Biochemist: The target is the nematode multifunctional methyltransferase subunit TRM112-like protein: MKLLVHNFLSSKFLKGVLNGYPLKLVATKVTRQETDFQPAFLVRMVPRLDWAALRMATQSVVPDLVLPEALPDQWESDEPFLRSIHRALMETEIEEGVLQCPETGREFTISEGIPNMLAREDELA

The starting design is a 64-residue minibinder: QKFPLEFLFKLSDEKALGFFVAYEYLQKPDSREKAIQIAMSVSGMSEEELQEALDEFEELYKEQ

Here is the predicted structure of the unmutated complex.
Amino acid sequence: MKLLVHNFLSSKFLKGVLNGYPLKLVATKVTRQETDFQPAFLVRMVPRLDWAALRMATQSVVPDLVLPEALPDQWESDEPFLRSIHRALMETEIEEGVLQCPETGREFTISEGIPNMLAREDELA
Amino acid sequence: QKFPLEFLFKLSDEKALGFFVAYEYLQKPDSREKAIQIAMSVSGMSEEELQEALDEFEELYKEQ
């Protein structure tokens, strides 16, 4: 699971869940998977991120990478900044772990890089 | 696999995210049901909308 995916995942589809966001991430295996730098895609996606959630997840699983508290001025043309986000969002892979609903504690297993977000029909809102 | 940048820019922001997530996870064996659920969850797209985007990508960018 890339951190990009984590930033947009919620458990709001479950019965009795108001927000279900951010999902608590417990990573047991993390790898770095190098991918081509795509600044145009990053410029498009950054405004849609929950920045605080990304900073928390990055601090947890990429502790040597410090993201700024707010987007810097002219960040769209700031290549060092865009490369930092690229490393966090696109090159950080959660291979094994757990996502947990912050309201109910419902767990979703990450196995072989894929979060299992499937739920029983009786769990669905 | 090539990053589908040009195709992603044909889509709305939400559809681009849903398509990208589905495109990436569908590369893994035995992943379809989980991949579609993740892509729907991150984008709000229906399975039908996701499949239409995947079919359009294949038509436009398959080997000629």
């Amino acid at each position: 699971m890339k951190l990009l995916v984590h930033n947009f995942l919620s458990s709001k589809f479950l019965k009795g869940v108001l927000n279900g966001y951010p999902l608590k991430l417990v990573a047991t295996k993390v790898t770095r998977q190098e991918t081509d730098f795509q600044p145009a895609f990053l410029v498009r996606m950054v405004p849609r991120l929950d920045w605080a959630a990304l900073r928390m997840a990055t601090q947890s699983v990429v502790p040597d990478l410090v993201l700024p508290e707010a987007l810097p001025d002219q960040w769209e043309s700031d290549e060092p900044f865009l490369r930092s986000i690229h490393r966090a969002l696109m090159e950080t892979e959660i291979e094994e772990g757990v996502l947990q609903c912050p309201e109910t504690g419902r767990e979703f297993t990450i196995s072989e890089g894929i979060p299992n977000m499937l739920a029983r029909e009786d769990e669905l809102a | 696999q090539k990053f589908p940048l040009e195709f992603l820019f044909k889509l709305s922001d939400e559809k681009a995210l849903g398509f990208f997530v589905a495109y990436e996870y569908l590369q893994k064996p035995d992943s379809r049901e989980k991949a579609i659920q993740i892509a729907m969850s991150v984008s709000g797209m229906s399975e039908e909308e996701l499949q239409e985007a995947l079919d359009e990508f294949e038509e436009l960018y398959k080997e000629q």

How does it sit?

Structural biologist: Everything I say about structures and binding comes from computational prediction, not measurement. Binder helix 1 lies against target F41 and R44. Helix 2 runs along target L4, V5 and F8, with salt bridges to R44, R48 and K2. Helix 3 covers the target loop from I114 to L118.

Biochemist: What about V42A+M45L? Binder V42, in helix 3, touches target F8 and L9, while loop residue M45 has no lasting contact.

Structural biologist: That ranks better and becomes the baseline. A42 keeps only target F8, and L45 stays uninvolved. Binder V21 now reaches target V5, and I38 reaches target M117, so a smaller residue may let the helices settle differently, though neither substitution is isolated.

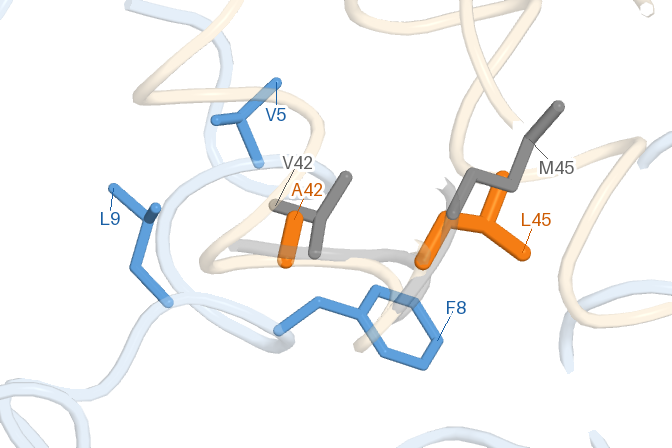
V42A+M45L near target V5, F8 and L9, with old side chains gray, new ones orange and target residues blue. Here and below, any dashes link polar atoms that lie close in one sampled model; the text goes by what most predictions agree on, which may be fewer bonds.

Biochemist: And F9Y+K28R+A42L? Binder F9 meets target A40 and R44, loop residue K28 meets target I114, and A42 meets target F8.

Structural biologist: The predicted effect is strongly negative. No reliable binding arrangement emerges, leaving no contacts to interpret. Leucine might crowd position 42, but that is conjecture.

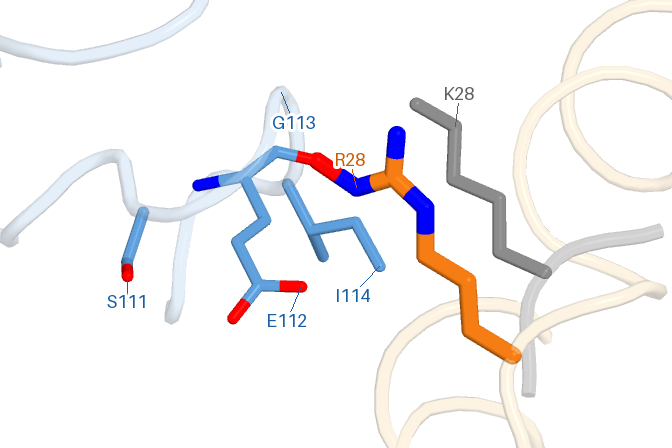
K28R beside target E112, G113 and I114.

Biochemist: What does F3L+Q37N do? Binder F3, before helix 1, rests on target Q38 and F41; Q37, in helix 3, on target M117 and L118.

Structural biologist: It ranks worse. L3 loses target F41. N37 keeps both partners, but binder I38 and S41 lose target M117 and F13 respectively. Shorter side chains may support the interface less well.

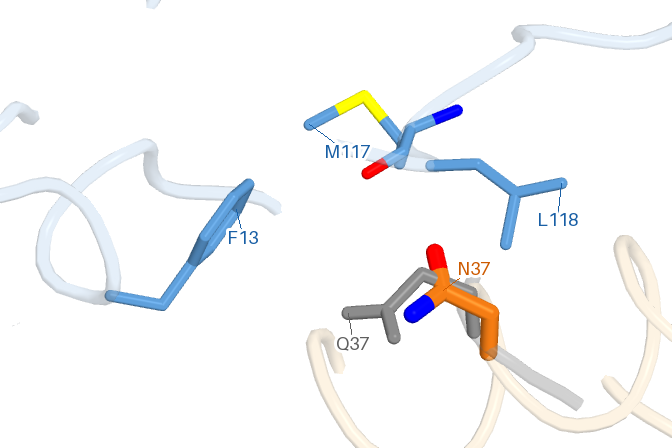
Q37N with target F13, M117 and L118.

Biochemist: Take V21T+K28T+I38M. Binder V21 contacts target V5, K28 target I114, and I38 target P115 and M117.

Structural biologist: This is expected to be a much weaker binder, and it cannot be placed with confidence. Two polar threonines now occupy sites facing hydrophobic residues, a plausible but unproven cause.

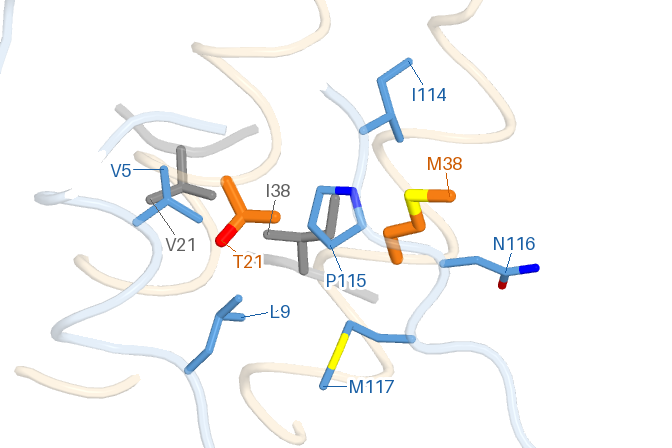
I38M and V21T around target V5, P115 and M117.

Biochemist: How about F9E+K34R? Binder F9 touches target A40 and R44; K34, in helix 3, spans target I114, N116 and L118.

Structural biologist: The pair is predicted to weaken binding. E9 only grazes target R44, forming no salt bridge, and R34 retains just target I114. Binder L5 also loses target F41. Either substitution could be responsible.

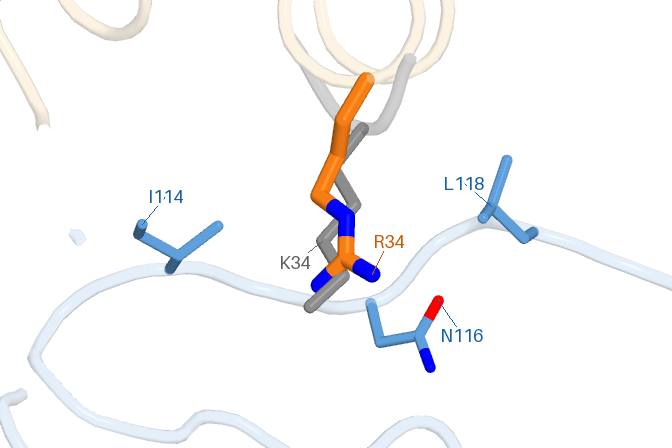
K34R against target I114, N116 and L118.

Biochemist: And Y25E+K28N? Binder Y25, in helix 2, lies across target V5, I114 and P115, while K28 also touches I114.

Structural biologist: It ranks far worse, with no dependable model of the complex. Trading an aromatic ring for a charge on this hydrophobic patch is probably costly, although K28 changes too.

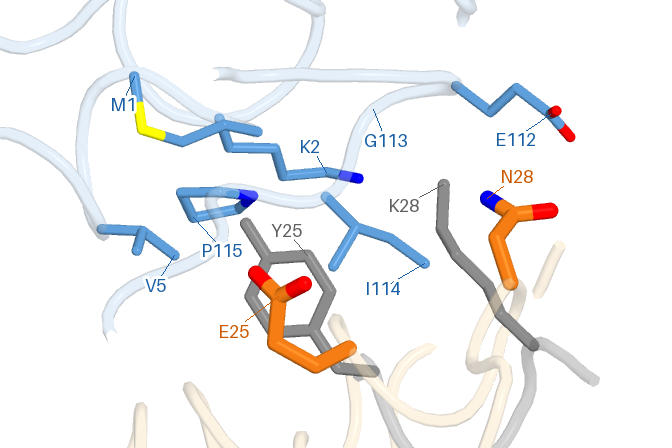
Y25E+K28N near target V5, I114 and P115.

Biochemist: Consider L5I+L8E+D13W. Binder L5 and L8 contact target F41, and L8 hydrogen-bonds through its backbone to target R44. D13, in helix 2, forms salt bridges with target R44 and R48.

Structural biologist: Together they are predicted to be damaging. I5 adds target A40, and W13 meets target F8, M45 and R48, but both salt bridges vanish. E8 merely touches target R44, losing the hydrogen bond and F41. The new packing apparently cannot compensate.

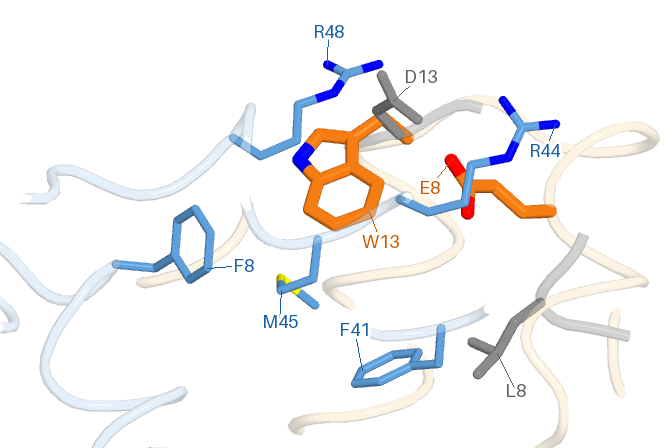
D13W and L8E among target F41, R44, M45 and R48.

Biochemist: What of D13E+E24L+K28I? Binder D13 bridges those two arginines, E24 in helix 2 pairs with target K2 near the like-charged E93, and K28 touches target I114.

Structural biologist: The effect is predicted to be severely negative. E13 bridges only target R48, and binder S12 loses its backbone hydrogen bond to target R44. L24 and I28 still touch their partners, but leucine cannot form a salt bridge. Lost charge pairing is a likely contributor.

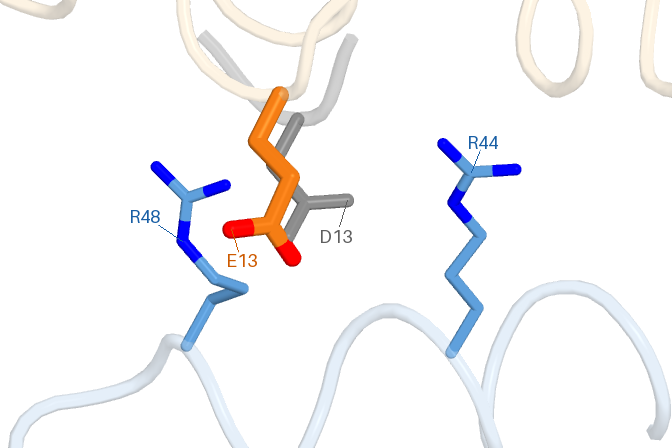
D13E facing target R44 and R48.

Biochemist: And L17V+I38Y? Binder L17, in helix 2, touches target F8 and M45; I38 touches target P115 and M117.

Structural biologist: Expect a much weaker binder. V17 keeps only target F8. Y38 adds target V5 and L9, but binder Y25 loses target V5 and P115, suggesting that the new ring displaces it.

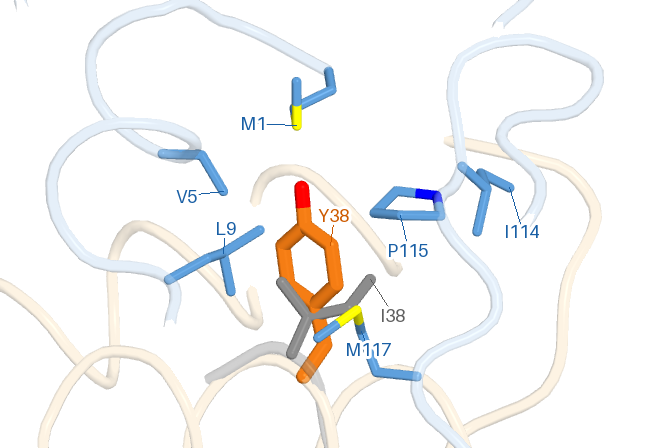
I38Y among target V5, L9, P115 and M117.

Biochemist: How does L5Y+K10M+L60W fare? Binder L5 contacts target F41, while K10 in helix 1 and L60 in helix 4 have no persistent partners.

Structural biologist: It is predicted to strengthen binding and becomes the baseline. Y5 covers target Q38 and F41, which binder F3 relinquishes, and binder F9 gains target F41. Aromatic packing may help, although M10 and W60, still without steady contacts, could contribute indirectly.

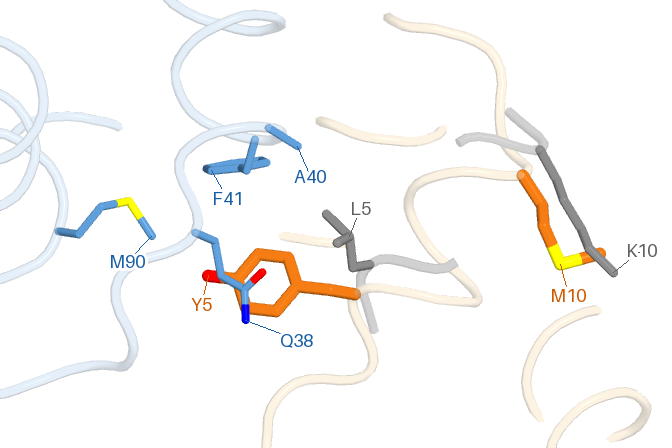
L5Y and K10M, with target Q38, A40 and F41.

Biochemist: What about F9I+D13E+E24Q? Binder F9 now rests on target A40 and F41, D13 pairs with target R44 and R48, and E24 with target K2.

Structural biologist: This design ranks far worse. I9 just brushes target R44, E13 bridges only R48, and Q24 touches K2 without a salt bridge. The same two charge pairs are lost again, suggesting they matter.

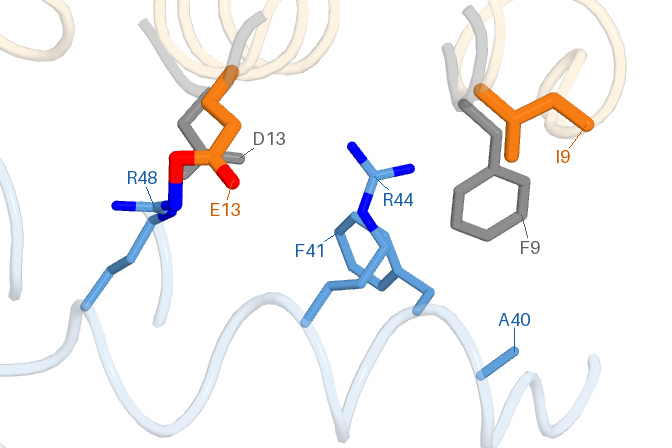
D13E and F9I beside target F41, R44 and R48.

Biochemist: And Q1N+S12T? Binder Q1 has no regular partner, and the backbone of loop residue S12 hydrogen-bonds to target R44.

Structural biologist: Both are predicted to be tolerated, ranking about the same, so the baseline stays. N1 remains free and T12 keeps the bond, presumably because it depends on backbone rather than side chain.

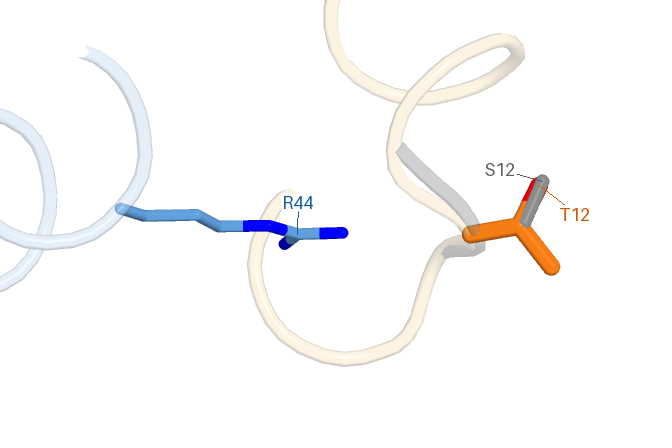
S12T next to target R44.

Biochemist: Take L11P+K28R+E33R. Binder L11, in a loop, makes a backbone hydrogen bond to target R44. K28 bonds to the backbone of target E112 and touches I114; E33, in helix 3, touches target L118.

Structural biologist: That is predicted to weaken binding greatly. Both new arginines preserve the old contacts. P11 loses its bond, binder M10 bonds to target R44 instead, and binder Y5 and F9 leave target F41. Proline may distort the loop and shift helix 1.

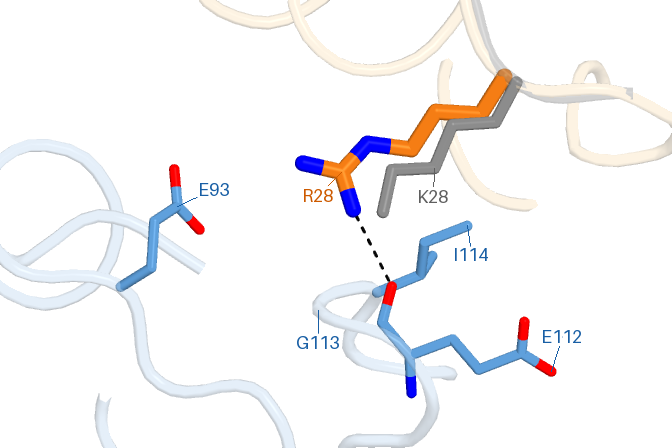
K28R with target E93, E112 and I114.

Biochemist: What about Q1N+S12T+S41A? Binder Q1 is free and S12 bonds to target R44. S41, in helix 3, hydrogen-bonds to the backbone of target S10 and touches F13.

Structural biologist: The ranking is essentially unchanged, and the baseline stands. N1 and T12 behave as before, while A41 keeps target F13 without the hydrogen bond. Comparison with Q1N+S12T suggests that this hydroxyl contributes little.

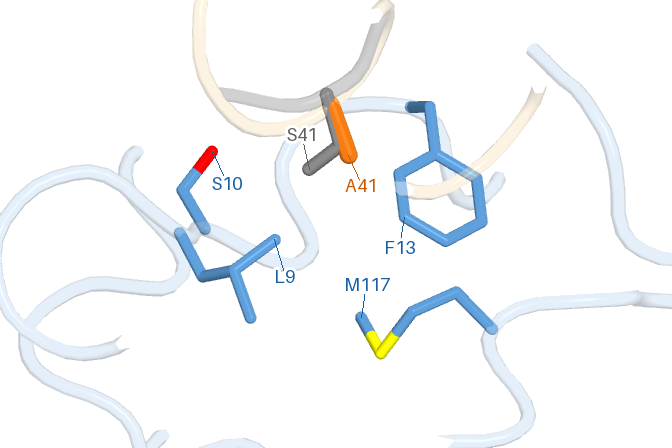
S41A beside target S10 and F13.

Biochemist: And L8I+K34R? Binder L8 engages target F41 and R44; K34 spans target I114, N116 and L118.

Structural biologist: It ranks worse. Both new residues retain their partners, and only the contact between binder S41 and target F13 disappears, so the contacts offer little explanation. Both designs containing K34R rank lower, but neither isolates it.

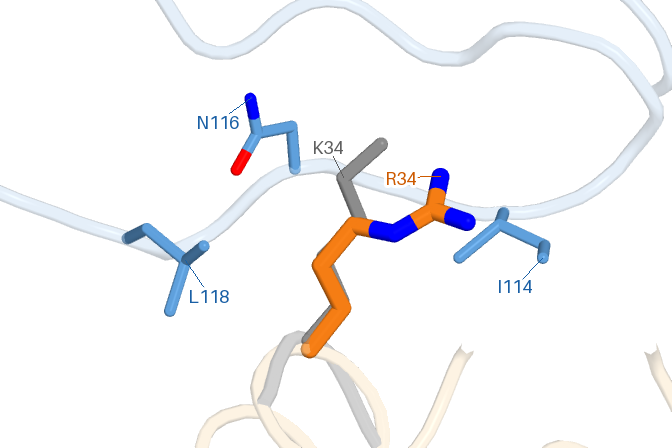
K34R alongside target I114, N116 and L118.

Biochemist: How about F9T+E33S? Binder F9 touches target A40 and F41, and E33 touches target L118.

Structural biologist: The predicted effect is about neutral, leaving the baseline in place. T9 scarcely reaches target R44, while S33 keeps L118. The ring therefore seems dispensable here, which cautions against blaming earlier declines on its loss.

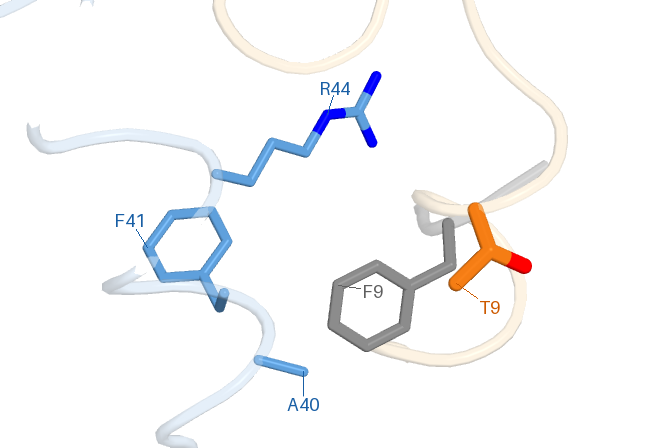
F9T near target A40, F41 and R44.

Biochemist: Which design is best overall?

Structural biologist: The one carrying V42A+M45L and L5Y+K10M+L60W. It ranks better than the start and has a confidently predicted interface: QKFPYEFLFMLSDEKALGFFVAYEYLQKPDSREKAIQIAMSASGLSEEELQEALDEFEEWYKEQ

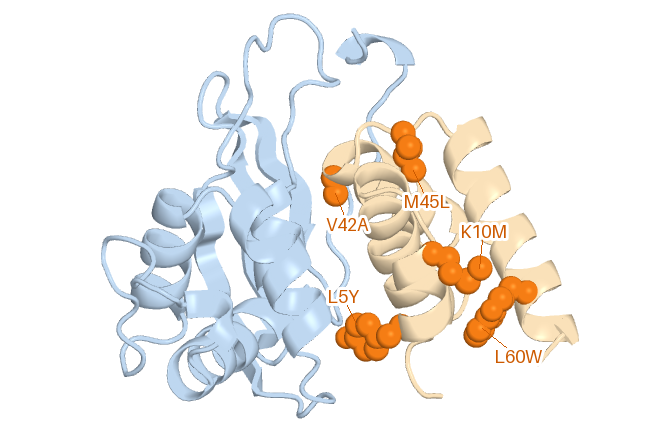
The final complex, target pale blue and binder pale orange, with side chains that differ from the start as orange spheres.

Biochemist: So what does this target want?

Structural biologist: The predictions favor hydrophobic cover flanked by charge pairs. Binder Y5, L8 and F20 surround target F41, while L17, V21, Y25 and I38 cover target F8, V5 and P115, with a small alanine at binder 42. Aspartate at binder 13 reaches both target R44 and R48, glutamate at 24 pairs with target K2, and the binder backbone at 8, 11 and 12 holds target R44. Lysines at binder 28 and 34 suit the target loop around I114, since every design replacing either ranks lower.

The predictions disfavor designs that lose those salt bridges, put proline at binder 11, add bulk at 38 or 42, or make 21 or 25 more polar, though these substitutions all come in combinations. Binder positions 1, 9, 12, 33 and 41 appear to accept certain small polar residues or, at 41, alanine.